A tyrosine on a helix of the target, an acylphosphatase from Evansella, lay where all three binding loops of a 117-residue nanobody converged. Every structure and binding effect described here was computed, and none was measured.

Target sequence: MVRYKGVVEGRVQGVGFRYFTKQLALEAELTGWVKNTPEGTVEFEVQGNRSAVRSFMRKIQQAKYPAKVTNLSLKNIHPLNNETKFKIIYT

Starting nanobody: QVQLQESGGGLVQPGGSLRLSCAASGSSVSNFGNGWYRQAPGKQRELVAAIYSPVFRRYADSVKGRFTISRDNAKNTVYLQMNSLKPEDTAVYYCTALGEGVSGPYWGQGTQVTVSS

This is the structural model for those sequences.
């Protein structure tokens, strides 16, 4: 069980990226959240099996047109107890 | 809340085409990321195609170039055009919707696609 916080830079807002992120997380049985920021980035936290989390982060970085990920900053953080959903957060 | 109903499945010969439809009610399809999953007997369910915005679509490698997902907001319907069908495409196909917050996934009841001589 690992948890990461990510900040995604690039053309990632207004293109459906948060739904793409949620779909990837659900495919991998991961929990967490994703949101747009006022700075034009996308932030997420993702938690689950270490191998699945690594695959998720790779797929995020490799997002294809119309999305374009120019940078992905990651930080290992403390896992949460009893998280069961992956949600899109409004900002 | 959204209710989803698939149609358009059936028996088709290898190399043939089918178009699946997913009629939504209770909410507009434009409020969701939409997708198609499939499940063959004895196998795990897998994502086939997804549409996250009018310009952002994703496909499984096994169907890329053969299948096209689209949606028509006026008809509140999501489509999967399946061309060059192969026996390995035989499965029950499910329409899905993912909303904001914790909304979804919502699932239809499925439609059978069988590709056989």
């Amino acid at each position: 069980m690992v948890r990461y916080k990510g900040v995604v830079e690039g053309r990632v807002q207004g293109v459906g990226f948060r739904y793409f992120t949620k779909q990837l997380a659900l495919e991998a049985e991961l929990t967490g959240w994703v949101k747009n920021t006022p700075e034009g980035t996308v932030e997420f936290e993702v938690q689950g099996n270490r191998s699945a989390v690594r695959s998720f982060m790779r797929k995020i970085q490799q997002a294809k047109y119309p999305a374009k990920v120019t940078n992905l900053s990651l930080k290992n953080i403390h896992p949460l107890n009893n998280e069961t959903k992956f949600k899109i957060i409004y900002t | 809340q959204v209710q989803l109903q698939e149609s358009g499945g059936g028996l088709v010969q290898p190399g043939g085409s089918l178009r699946l439809s997913c009629a939504a009610s209770g909410s507009s399809v434009s409020n969701f990321g939409n997708g198609w999953y499939r499940q063959a007997p004895g196998k795990q369910r897998e994502l086939v195609a997804a549409i996250y915005s009018p310009v952002f679509r994703r496909y499984a490698d096994s169907v890329k170039g053969r299948f096209t997902i689209s949606r028509d907001n006026a008809k509140n319907t999501v489509y999967l055009q399946m061309n060059s069908l192969k026996p390995e495409d035989t499965a029950v196909y499910y329409c899905t919707a993912l909303g904001e917050g914790v909304s979804g996934p919502y699932w239809g009841q499925g439609t059978q696609v069988t590709v056989s001589s």

Numbering runs sequentially along each chain, which makes that tyrosine Y19. The binder's CDR1 reached it through N31. CDR2 covered target Y19, F20 and the loops around V15 and P66, while CDR3 ran past target K22 to the strand carrying I88. Each mutant was compared with the parent sequence, the best design at that point.

## Mutant 1: P105L

With P105L, the binder likely ranked alongside the parent sequence, which was retained. The CDR3 proline had only grazed target L26, and leucine found no steady contact. Binder L98 also lost its packing on L26, suggesting that this edge of the site contributed little.

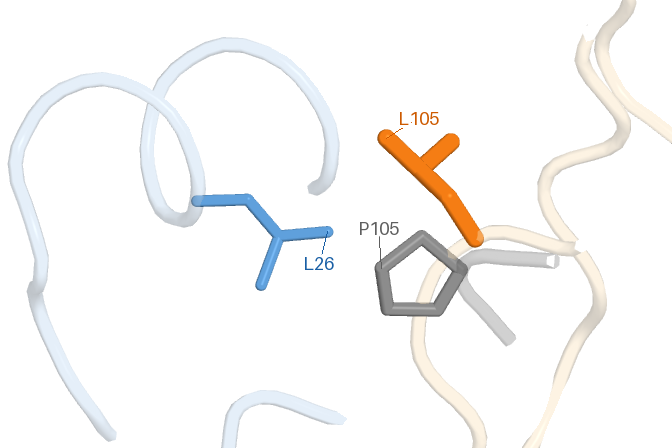
P105L is shown near target L26, with the old side chain gray, the new one orange and the target residue blue. These views use one predicted model apiece and draw its polar contacts as dashes; the text goes by what most predictions agree on, which may be fewer bonds.

## Mutant 2: G33A+V102S

G33A+V102S tightened the predicted hold on the target, and both replacements were carried forward. In CDR1, alanine packed on target Y19, which glycine had hardly reached. In CDR3, serine gave up valine's packing on target K85 and K87 and only brushed them. A methyl group against the ring and a polar group near the lysines were both plausible gains, but their effects were not separated.

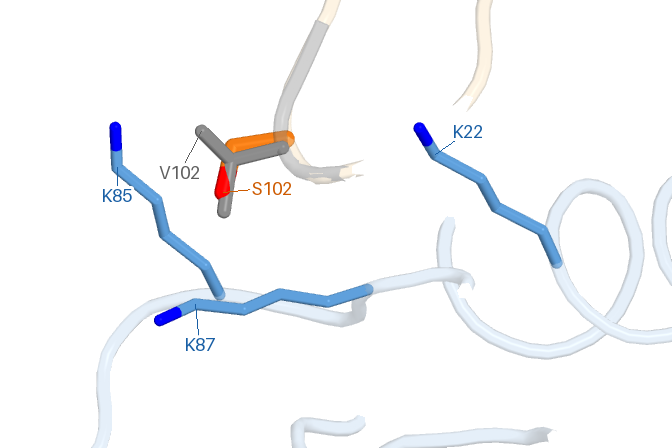
V102S is shown with target K22, K85 and K87.

## Mutant 3: R58T+E100D

R58T+E100D was likely a wash and was not kept. In CDR2, threonine still packed on target F20 but lost arginine's salt bridge to E27 and hydrogen bond to Q23. In CDR3, aspartate kept the contacts with target Y19 and Y90 and added packing and a backbone hydrogen bond with I88. Gains may have offset losses, or neither may have mattered much.

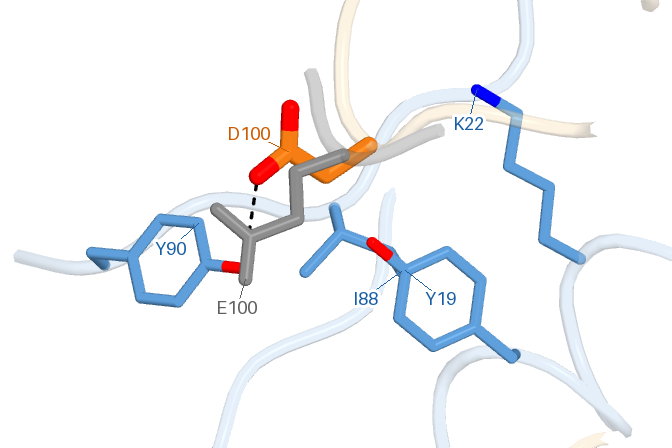
E100D is shown with target Y19, K22, I88 and Y90.

## Mutant 4: Y52W

Under Y52W, predicted affinity went down sharply. This CDR2 tyrosine had packed against target G16, Y19, F20 and Q23 and hydrogen-bonded to Q23, whereas the mutant could not be placed reliably. Tryptophan, bulkier and lacking the hydroxyl, probably did not fit so enclosed a position.

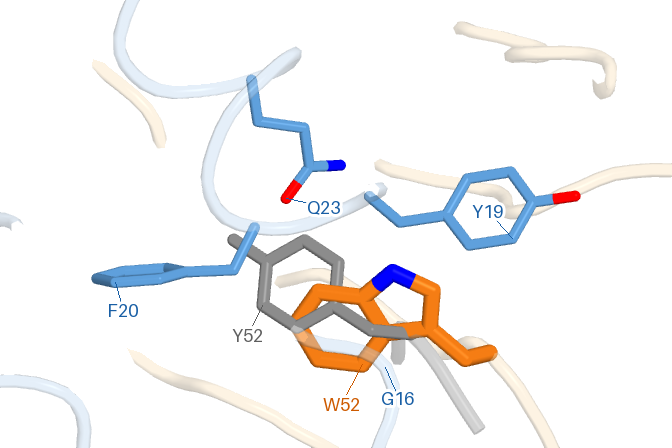
Y52W is shown with target G16, Y19, F20 and Q23.

## Mutant 5: A33S

The calculation placed A33S level with the parent sequence, so alanine stayed. Serine packed on target Y19 as alanine had. This CDR1 position apparently accepted either small side chain and gained nothing from a hydroxyl.

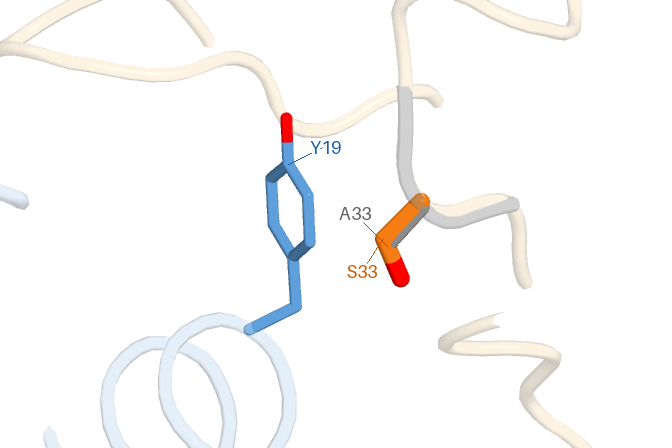
A33S is shown beside target Y19.

## Mutant 6: F56V

With F56V, the binder likely ranked far below the parent sequence. Valine kept this CDR2 position's contacts with target V15 and P66 but lost G16 and F20. Binder N31 and S53 also lost their hydrogen bonds to the target, and binder V55 came off P66. The ring's reach seemed to help seat the surrounding loops.

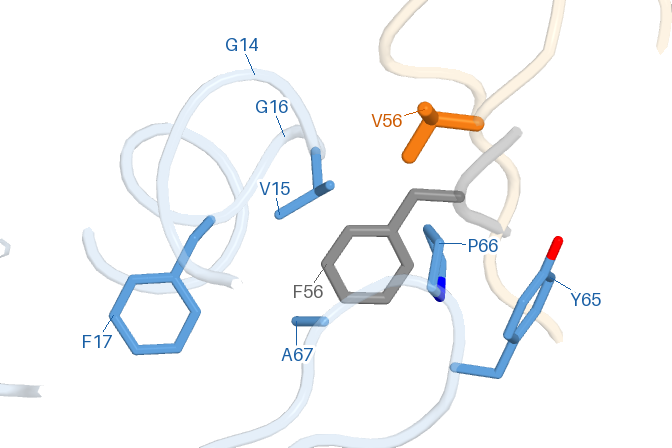
F56V is shown among target residues including V15, G16, P66 and A67.

## Mutant 7: Y52N

Y52N left the predicted hold much looser, with no dependable bound arrangement. Asparagine can form hydrogen bonds but has no ring to spread across target G16, Y19, F20 and Q23. Since both a larger and a smaller residue had fared badly, the position appeared to need something close to tyrosine's shape.

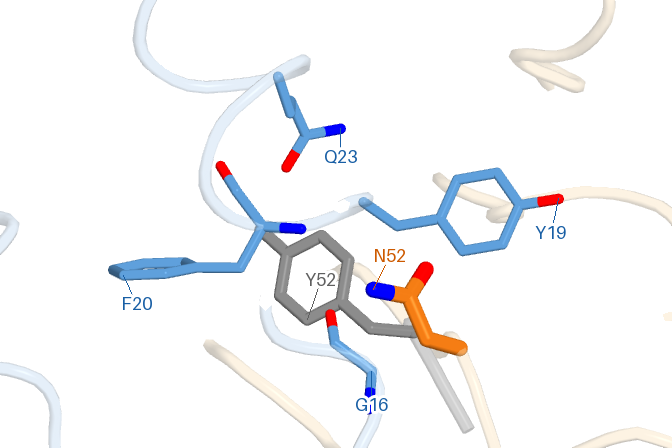
Y52N is overlaid on the earlier design's pose, with target G16, Y19, F20 and Q23.

## Mutant 8: A33G+E100N

A33G+E100N was likely a major setback. It removed the CDR1 methyl group resting on target Y19 and replaced the CDR3 glutamate that had contacted Y19 and Y90. No trustworthy complex emerged. Disturbing two contacts with Y19 at once may have been responsible, though neither replacement could be blamed individually.

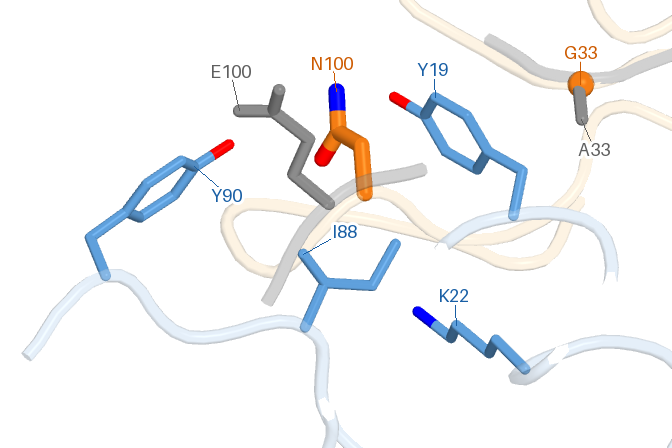
A33G+E100N is overlaid on the earlier design's pose, with target Y19, K22, I88 and Y90.

## Mutant 9: A33L+G101N

Under A33L+G101N, computed affinity fell steeply, and the binding geometry became uncertain. Binder A33 had rested on target Y19, while the backbone of G101 in CDR3 had hydrogen-bonded to target K22 and I88. Leucine may have crowded the tyrosine, or asparagine may have disfavored a backbone shape that glycine adopts easily.

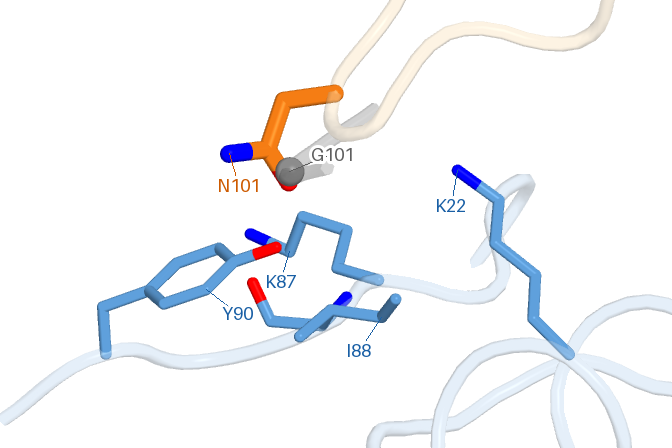
G101N is shown with target K22, K87, I88 and Y90.

## Mutant 10: L98A+E100D

Modelling placed L98A+E100D far below the parent sequence and yielded no reliable complex. In CDR3, L98 had packed along target K22, Q23 and L26, and E100 against Y19 and Y90. Because E100D had been tolerated alongside R58T, suspicion fell on the loss of leucine's nonpolar bulk, although L98A was not tested alone.

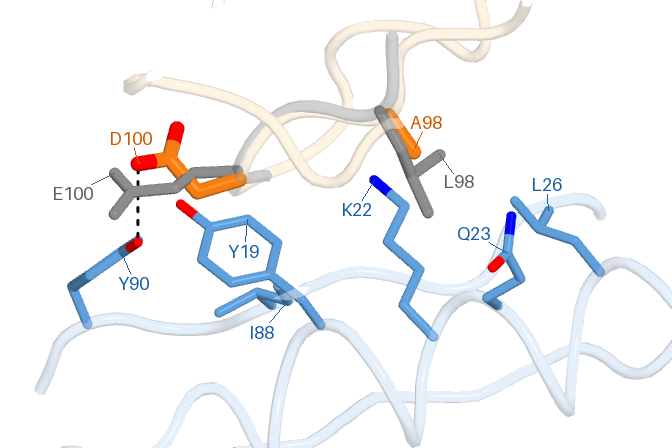
L98A+E100D is shown with target Y19, K22, Q23, L26, I88 and Y90.

## Mutant 11: S53Y+G99N

With S53Y+G99N, the binder likely ranked far below the parent sequence and could not be positioned with confidence. S53 in CDR2 had hydrogen-bonded to the backbone of target V15, and the backbone of G99 in CDR3 to target K22. Both small residues sat close to the target, so added bulk at either could have interfered.

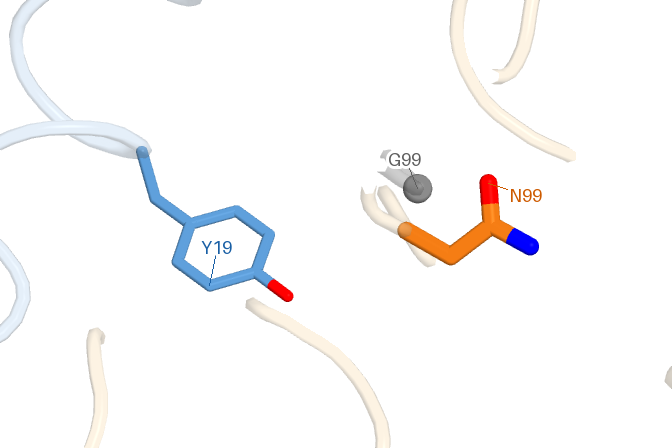
G99N is shown beside target Y19.

## Mutant 12: R58L

R58L loosened the modelled hold. Arginine had packed on target F20, hydrogen-bonded to Q23 and paired with E27, whereas leucine made no lasting contact. The earlier threonine mutant had lost the same polar contacts without a net penalty, so the salt bridge alone was an incomplete explanation. Threonine's retained contact with F20, or the accompanying E100D, may have made the difference.

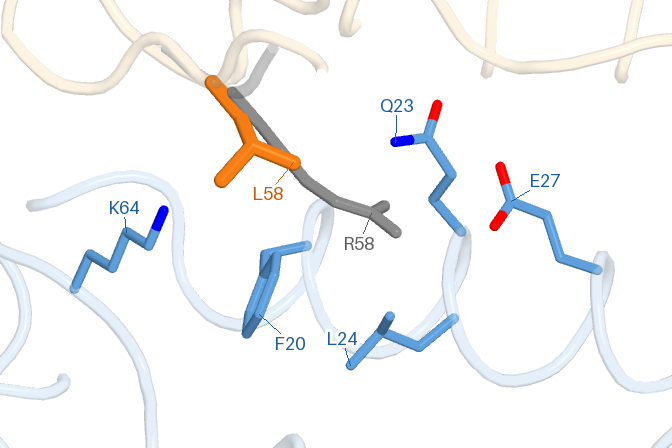
R58L is shown with target F20, Q23, L24, E27 and K64.

## Mutant 13: E100M

E100M was likely an improvement and entered the parent sequence. Methionine gave up glutamate's hydrogen bond to target Y90 but packed on I88 as well as Y19 and Y90. Binder framework residue Y37 also gained a hydrogen bond to target Q23. A flexible nonpolar chain probably suited this patch of two rings and an isoleucine better than a charge, which is costly to shield from water.

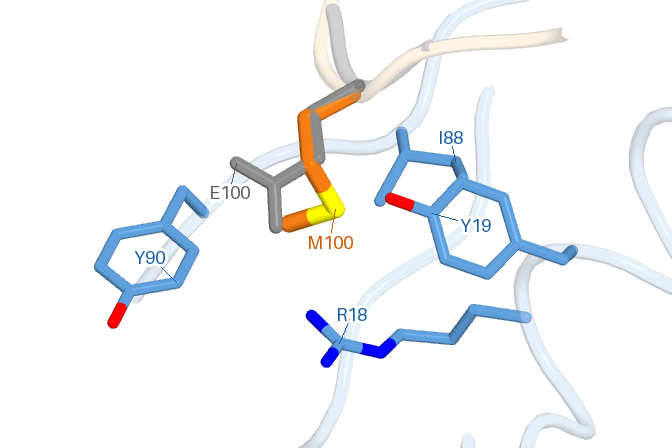
E100M is shown with target R18, Y19, I88 and Y90.

## Mutant 14: S53Y

Under S53Y, predicted affinity dropped heavily. Tyrosine lost serine's hydrogen bond to the backbone of target V15 and only skimmed G14, V15 and G16. Nearby, binder F56 exchanged its contact with target V15 for one with target K64, suggesting that the large ring had shifted CDR2. This replacement could have accounted for the earlier S53Y+G99N result, leaving the effect of G99N unknown.

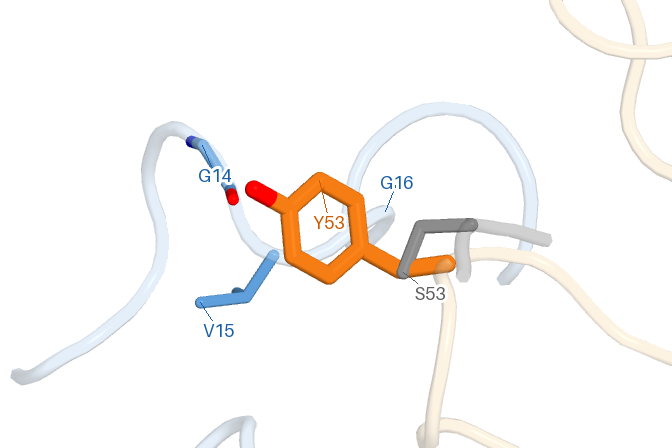
S53Y is shown with target G14, V15 and G16.

## Mutant 15: V55A+P105L

The calculation placed V55A+P105L above the parent sequence, and both replacements were kept. In CDR2, alanine packed on target P66 as valine had, while binder position 105 traded a glancing contact with target L26 for one with Q23. Binder S102 gained packing on target K85, but binder Y37, F56 and R58 lost contacts. These shifts did not clearly explain the gain. P105L alone had been neutral, which hinted at V55A, though that test used a different parent sequence.

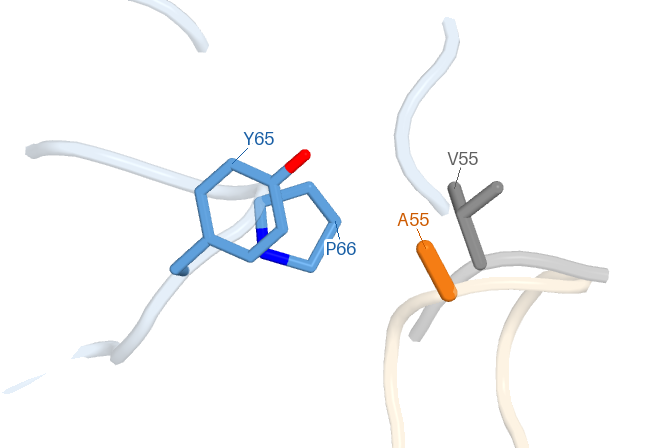
V55A is shown with target Y65 and P66.

## Mutant 16: A33L+G104F

With A33L+G104F, the binder likely ranked far below the parent sequence, and its placement was unresolved. Binder A33 had packed on target Y19, while G104 in CDR3 had scarcely met L26. Both mutants containing A33L had now fared badly, consistent with limited room beside Y19, but each had also replaced a CDR3 glycine.

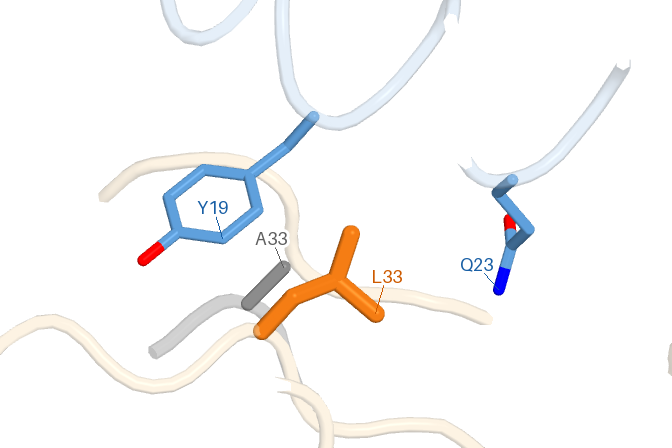
A33L is shown with target Y19 and Q23.

## Mutant 17: F32Y+G101A

F32Y+G101A made the expected hold looser. Either ring at CDR1 position 32 only grazed target Y19. Alanine at 101 lost glycine's backbone hydrogen bonds to target K22 and I88, and its CDR3 neighbors rearranged their bonds to K22. The contacts pointed toward the lost glycine, without excluding a cost from F32Y.

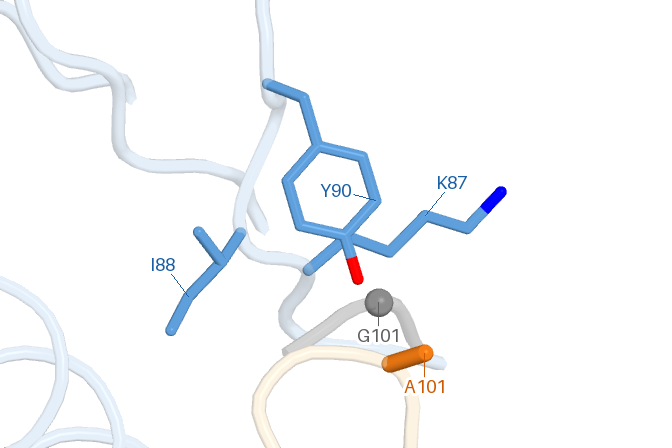
G101A is shown with target K87, I88 and Y90.

## The resulting design

The best design was mutant 15, which carried G33A+V55A+E100M+V102S+P105L relative to the start. It was predicted to bind far better than the starting nanobody, and its interface was modelled with confidence.

Final sequence: QVQLQESGGGLVQPGGSLRLSCAASGSSVSNFANGWYRQAPGKQRELVAAIYSPAFRRYADSVKGRFTISRDNAKNTVYLQMNSLKPEDTAVYYCTALGMGSSGLYWGQGTQVTVSS

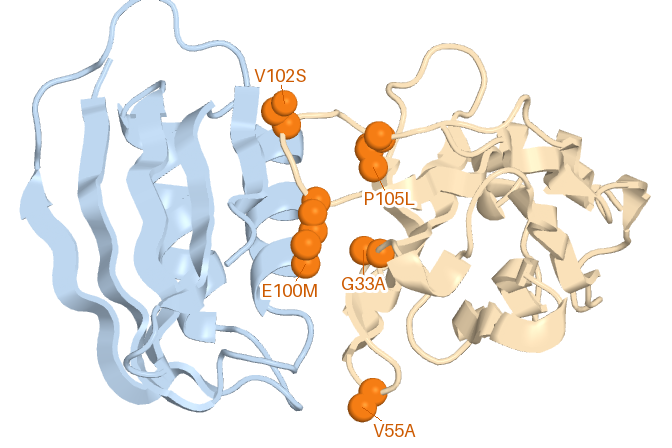
The final complex is shown with the target pale blue, the binder pale orange and the side chains that differ from the start as orange spheres.

## What the predictions favored

In CDR2, the predictions favored tyrosine at 52 and phenylalanine at 56 over target G16 and F20, with a small hydrogen-bonding serine at 53 against the backbone of V15. Arginine at 58 reached target F20 and E27, although threonine was tolerated in a paired replacement. Around target Y19, they favored a small side chain at binder position 33, alanine or serine, and nonpolar methionine at 100, extending to I88 and Y90.

In CDR3, the best model kept leucine at 98 on the target helix and glycines at 99 and 101, whose backbones bonded to target K22 and, for 101, to I88. Support for these residues, as for A55 and S102, came only from paired replacements. The clearest changes to avoid were resizing Y52, shrinking F56, putting a large ring at 53 and placing leucine at 58. Bulk at 33, a shorter side chain at 98 and loss of the CDR3 glycines were suspected liabilities.